User: How can a small protein grip a helical surface where greasy side chains lie beside positively charged ones? The target is DNA polymerase III subunit psi from Agarivorans, and the design is an 87-residue minibinder.

Target: MMIDKQARQYLQEMDIDVWLKRATPVSKTLRASQSWPLVLIIEPAVLEQHLALFKGIVAAMKLEWADIHICSAAHFPEAIDSWVLWADPLNTAPKHSKILFCDPQQLASDKQAKRILWQQICAQILKQA

Starting binder: PRAGRRLADDLISQAHLYVAEDPEARRLFIRVARDFERRYARSGGRSPADVAIETMEEWARRSRGDDREVVEEEYEFFLRRKELLLQ

Predicted structure:
């Protein structure tokens, strides 16, 4: 039996953007609403299916899950200078200079896809030796 | 000592991504990264990359089955990245 059915229904009925924005204290933030360290573009249902994977990706970037912005392709914010991880292979990404691409289903089933993404994170975002 | 910590953090970041959905494999790579830190601290000024390579080679040799396969794959990825970054 589902123990937190109300909590699950609440999450399923809300756009991830809405409840993620409420988790960020707007009155206490010292940065603009569009200055996130990472913007993750992913459909809510896909994120739910791959949550551990994407939390791992964010941790690999040395970022906190609470600090990133998550939204669908339809709600991609304009005029941002953030790195974007475009995890929606079914939609065409806009032009953006700081962008990486991944396919969540490939990442979940193919370690080579994870290795390729890690190389890109190291070379482009972390710039590690 | 700062170079050693950065490389150990890099190995931990690798584990978070590569084995995000396998906590046992993730713990294995974290232990490898910590062992590297200890070895590098005692190395007397050896290259962090060389100490990391030796550490991963020993862990791969001591590991069996799936653990060995995972360590060997990470070792190969690290070697390719090291060569690319040293160009």
């Amino acid at each position: 039996m589902m123990i937190d059915k109300q909590a699950r229904q609440y999450l399923q009925e809300m756009d991830i953007d809405v409840w993620l924005k409420r988790a960020t204290p707007v009155s206490k933030t010292l940065r603009a609403s569009q200055s996130w360290p990472l913007v993750l573009i992913i459909e809510p249902a896909v994120l739910e299916q791959h949550l551990a994977l994407f939390k791992g990706i964010v941790a690999a970037m040395k970022l906190e899950w609470a600090d990133i912005h998550i939204c669908s392709a339809a709600h991609f914010p304009e005029a941002i200078d953030s790195w974007v991880l475009w995890a929606d292979p079914l939609n065409t990404a806009p032009k953006h200079s700081k962008i990486l691409f991944c396919d969540p289903q490939q990442l979940a089933s193919d370690k080579q896809a994870k290795r390729i993404l890690w190389q890109q994170i190291c070379a482009q975002i972390l710039k590690q030796a | 000592p700062r170079a050693g910590r950065r490389l150990a953090d890099d190995l931990i970041s690798q584990a978070h991504l590569y084995v995000a959905e396998d906590p046992e494999a993730r713990r294995l790579f974290i232990r490898v990264a910590r062992d590297f830190e200890r070895r590098y601290a005692r190395s007397g000024g050896r290259s962090p990359a060389d100490v990391a390579i030796e550490t991963m080679e020993e862990w791969a040799r001591r590991s069996r089955g799936d653990d060995r396969e995972v360590v060997e794959e990470e070792y190969e990825f690290f070697l390719r990245r090291k060569e690319l970054l040293l160009q």

Expert: It has to cover nonpolar surface while leaving the charges with water or a suitable partner. All structures and binding effects discussed here are computed by a prediction model, not measured.

User: Would L17Y/L85F make the binder hold the target any differently from the start?

Expert: Yes, more weakly, by prediction. Binder leucines in helix 1 and a loop near the C terminus become aromatic. Neither version has a reliable pose, so contacts cannot explain the decline. The start remains the running best.

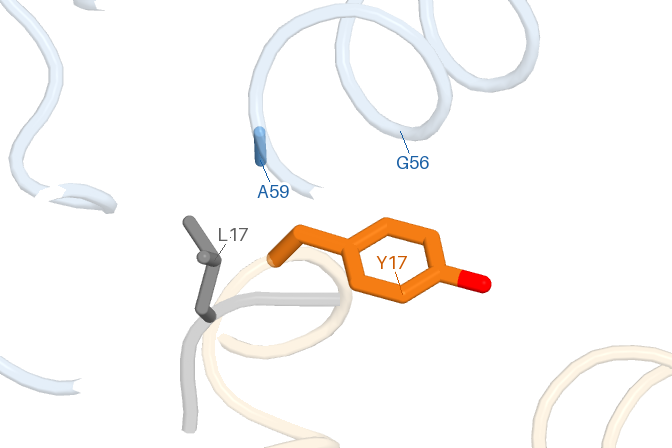
L17Y near target G56 and A59, with the old binder laid onto the new pose, the old side chain gray, the new orange and target residues blue. Throughout, dashed lines are the polar contacts of just the one model drawn; the text goes by what most predictions agree on, which may be fewer bonds.

User: If we introduce E73K, should we expect an improvement?

Expert: No, expect a decline. The mutation reverses a charge in binder helix 4. That may suit a positive surface poorly, but neither design docks clearly enough to tell.

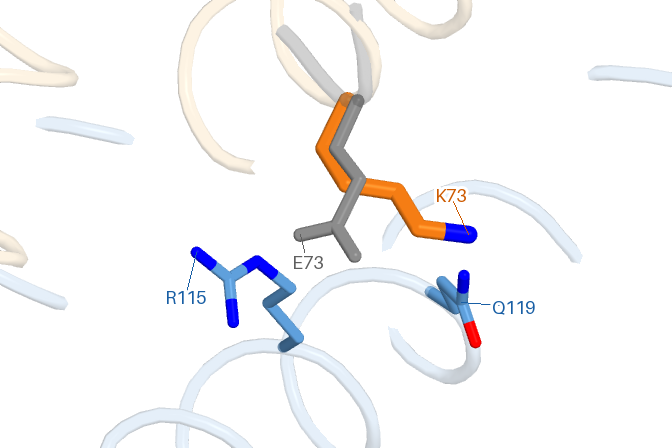
E73K near target R115 and Q119, with the old binder laid onto the new pose.

User: Imagine a mutant differing only by L17F. How does its affinity compare?

Expert: Its predicted affinity is lower. A ring replaces the branched side chain in helix 1, and the placement stays too uncertain to suggest a cause.

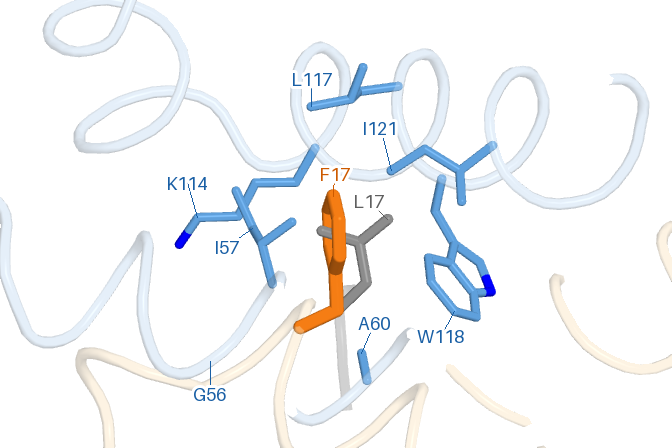
L17F among target I57, K114, L117 and W118.

User: Does V19F push affinity up or down?

Expert: Up sharply, in the model, making this the running best. The binder now takes a definite pose. Its F19, in helix 1, only grazes target K111, so direct contact hardly explains the gain. The larger side chain may instead steady the binder's own helices.

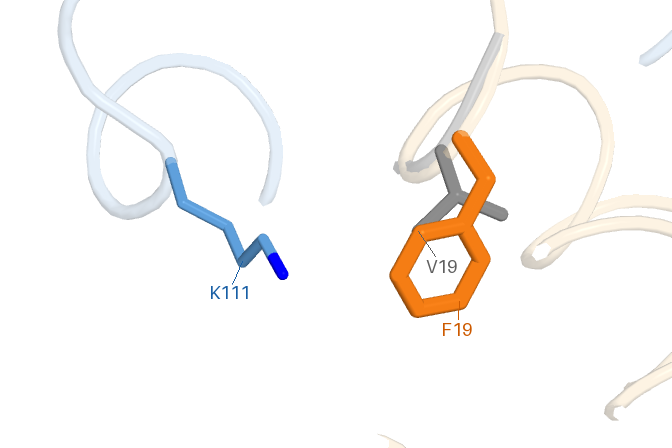
V19F beside target K111.

User: Would adding Q14M/L17H change binding?

Expert: Yes, predicted binding is far weaker. In the running best, binder Q14 rests against target W118, and binder L17 nestles among target I57, K114 and W118. The mutant has no dependable pose. Polar histidine may suit that greasy patch poorly, though the two mutations are not separated.

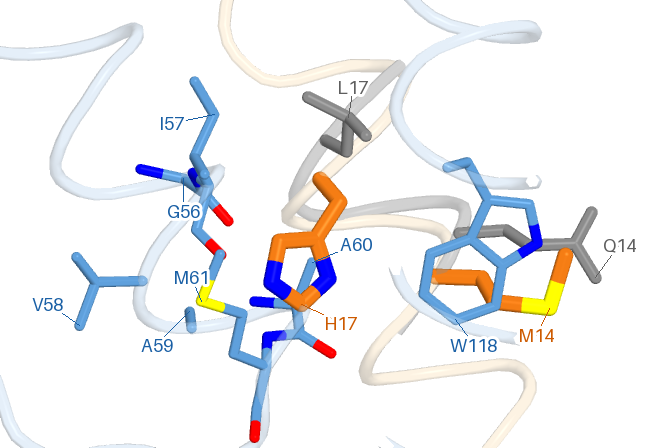
Q14M/L17H laid onto the earlier pose, near target I57, A60 and W118.

User: Should we expect L17F/A20W to help?

Expert: No, expect a steep decline. Binder A20, in the loop after helix 1, lies against target L53, close to the patch that binder L17 covers. With both enlarged, the docking becomes uncertain, possibly through crowding.

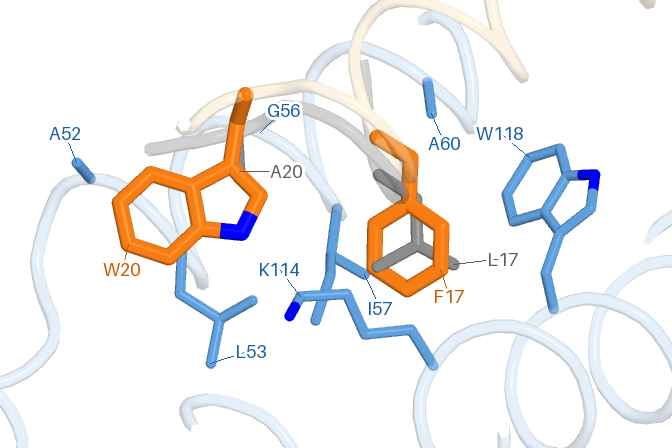
L17F/A20W near target L53, I57, K114 and W118.

User: How does an F19Q/E73F mutant compare with the running best?

Expert: Its computed affinity is lower. Binder Q19 still brushes target K111, while F73 lies against that lysine in place of E73's salt bridge. The backbone of binder L17 gains a hydrogen bond to target K114, but their packing is lost, as is that of binder S13 and Q14 on target W118. Either the lost charge pair or the missing ring at 19 could be responsible.

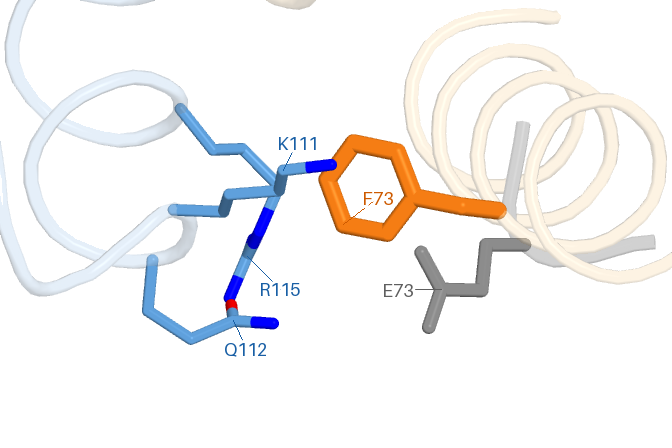
E73F near target K111, Q112 and R115.

User: Which way does A20K/F77D move affinity?

Expert: Far down, by prediction, with no settled pose. A long, charged lysine replaces the binder alanine against target L53, and aspartate replaces a helix 4 ring that skims target R115. Offering that arginine an acid does not rescue the pair, and either mutation could do the damage.

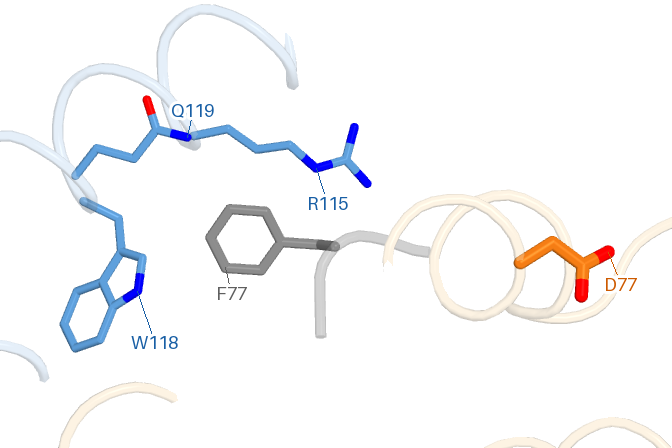
F77D laid onto the earlier pose, near target R115, W118 and Q119.

User: Would Y18M bind any differently?

Expert: Yes, much more strongly in the model, so it joins V19F in the running best. Binder Y18, in helix 1, lies against target K114 and R115, with a backbone hydrogen bond to K114. M18 loses that bond but keeps the packing and reaches target K111, while binder L17 gains contact with target L117. Flexible methionine plausibly fits better along the hydrocarbon stems of these basic residues.

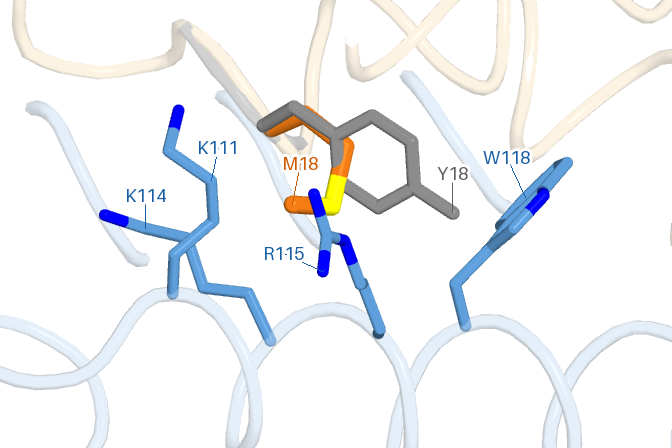
Y18M among target K111, K114, R115 and W118.

User: If we add E74Q/F77V, should the binder improve?

Expert: No, expect a large decline. In the running best, binder E74 forms a salt bridge with target R115, and binder F77 now presses against target R115 and Q119. Removing both the charge and the ring from helix 4 leaves no trustworthy pose.

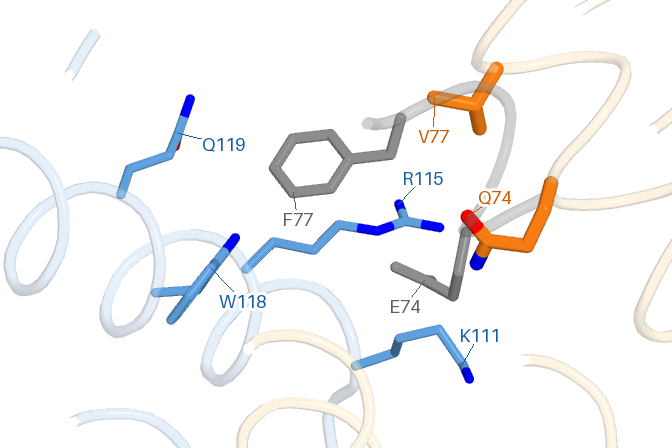
E74Q/F77V laid onto the earlier pose, near target K111, R115 and Q119.

User: Suppose the only difference is F77V. How does affinity compare?

Expert: It is predicted to be far lower. The pose is unresolved even with binder E74 retained, so shrinking F77 is damaging by itself. Valine probably cannot span target R115 and Q119, and it is a poorer helix former. The separate cost of E74Q remains unknown.

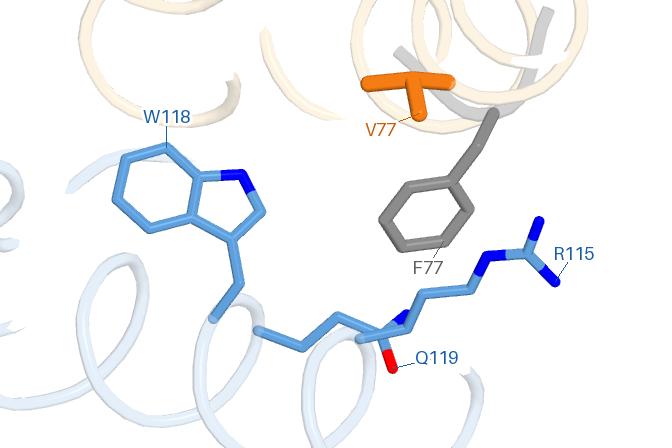
F77V laid onto the earlier pose, near target R115, W118 and Q119.

User: In your view, does A20I/E21Q raise or lower affinity?

Expert: It lowers predicted affinity greatly. Both binder loop residues touch target L53 in the running best, and E21 also forms a salt bridge with target K114. The mutant cannot be placed reliably, perhaps because of added bulk, lost charge or both.

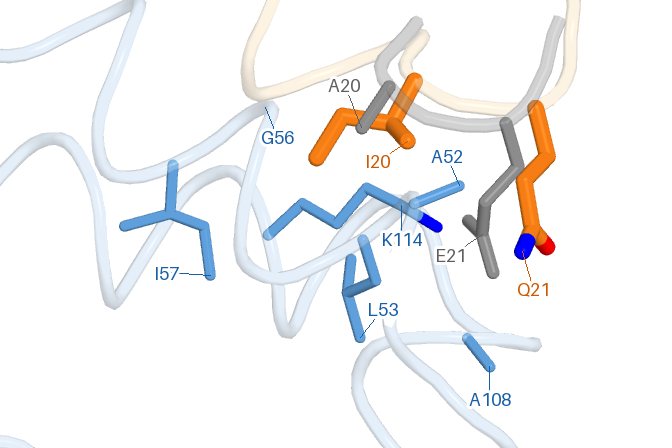
A20I/E21Q near target L53, I57 and K114.

User: Would F77L alter binding?

Expert: Yes, modelled binding is much weaker. Binder L77 still meets target R115 but not Q119, and the pose shifts. Binder L17 loses target L117, binder E21 loses target L53, and binder E74 loses its salt bridge to target R115. Since leucine is both greasy and comfortable in helices, the ring's size or shape seems to matter.

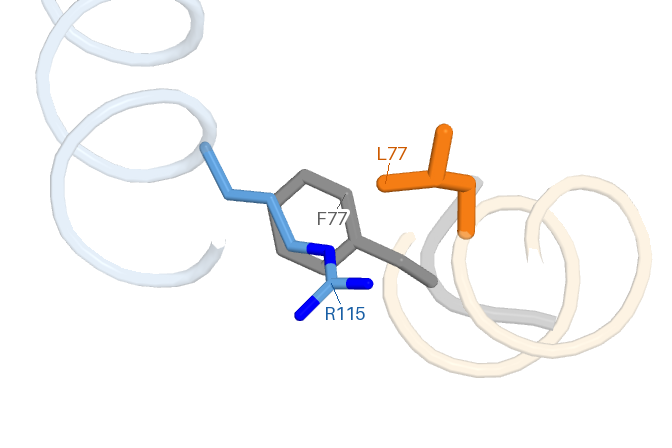
F77L beside target R115, with the old binder laid onto the new pose.

User: Should we expect a gain from A20L?

Expert: No, expect a heavy loss. Replacing the binder's methyl group against target L53 with leucine is enough to leave the docking undefined. This suggests a tight space, consistent with the paired mutants carrying tryptophan, lysine or isoleucine there.

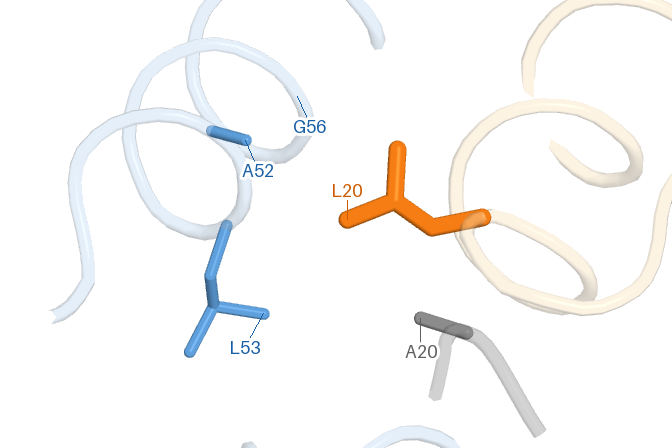
A20L near target A52, L53 and G56.

User: Picture the running best with H16Q. Where does its affinity stand?

Expert: Far lower, as computed. Binder H16, in helix 1, lies across target G56, A59 and A60. Q16 makes no lasting contact, and the pose moves. Those small residues probably form a shallow shelf that a flat ring covers better than a flexible amide.

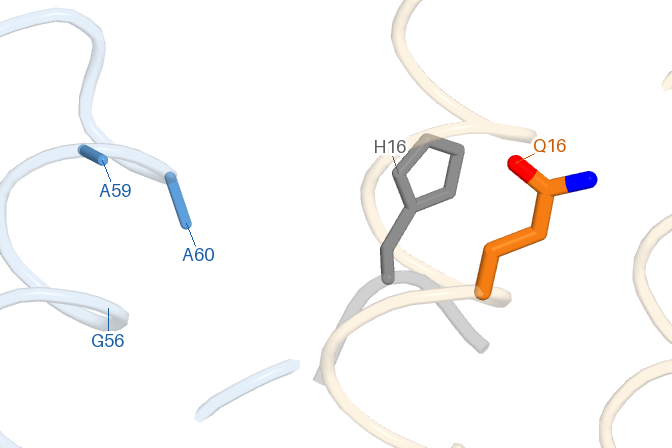
H16Q near target G56, A59 and A60.

User: Does D10K/Q14F send affinity up or down?

Expert: Far up, by prediction, and it becomes the running best. In helix 1, binder D10's salt bridge with target K62 gives way to K10 lying against target W118 and C122 and hydrogen bonding to the backbone of target A129. Binder F14 keeps Q14's contact with W118, now through a ring. Binder S13 trades packing on W118 for hydrogen bonds to it and to the backbone of target A60, and binder E73 adds packing on target K111. Better enclosure of the tryptophan may explain the gain, but neither mutation can take the credit alone.

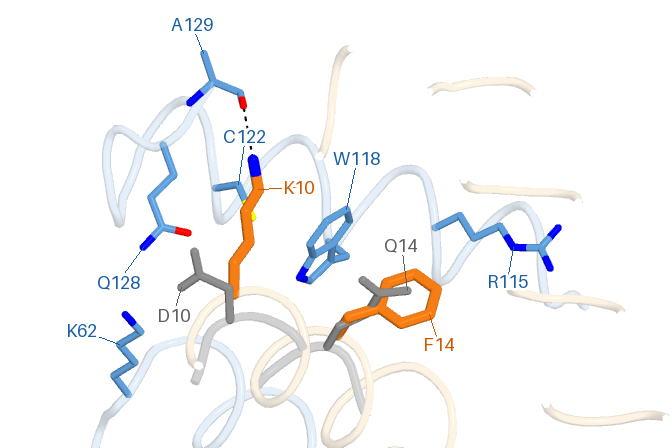
D10K/Q14F near target K62, W118, C122 and A129.

User: Which design is best overall?

Expert: The one carrying D10K/Q14F/Y18M/V19F, which is predicted to bind far better than the start, through a confidently modelled interface.

Its sequence: PRAGRRLADKLISFAHLMFAEDPEARRLFIRVARDFERRYARSGGRSPADVAIETMEEWARRSRGDDREVVEEEYEFFLRRKELLLQ

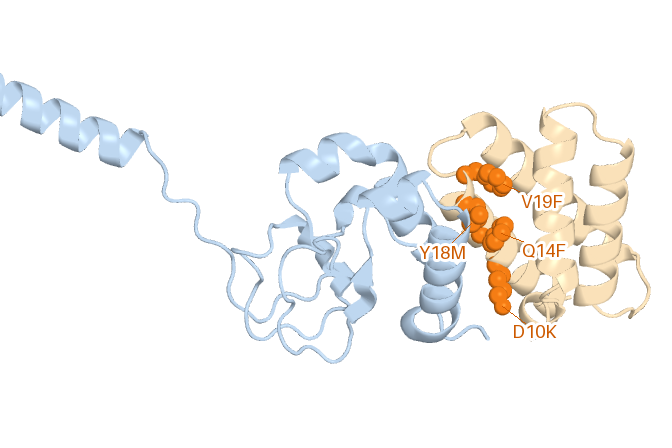
The whole final complex, with the target pale blue, the binder pale orange and the side chains changed by D10K/Q14F/Y18M/V19F as orange spheres.

User: What does this target want from a binder?

Expert: The predictions favor a nonpolar center with acidic partners alongside it. On binder helix 1, the long stem of K10, aromatic F14 and aliphatic L17 gather around target W118, while small, polar S13 supplies hydrogen bonds. The binder's H16 ring covers target A59 and A60, and its flexible M18 follows the stems of target K111, K114 and R115. Phenylalanine is favored at binder position 19, apparently for an indirect reason.

The favored design also keeps binder E21 paired with target K114, and binder E73 and E74 with target K111 and R115, although no mutant isolates one of these acids in a well-defined pose. Binder F77 supplies a ring against target R115, and binder A20 stays small against target L53.

The predictions argue against enlarging binder A20, swapping L17 for a ring, replacing H16 with glutamine, shrinking F77, or removing the acids that face the target's basic helix.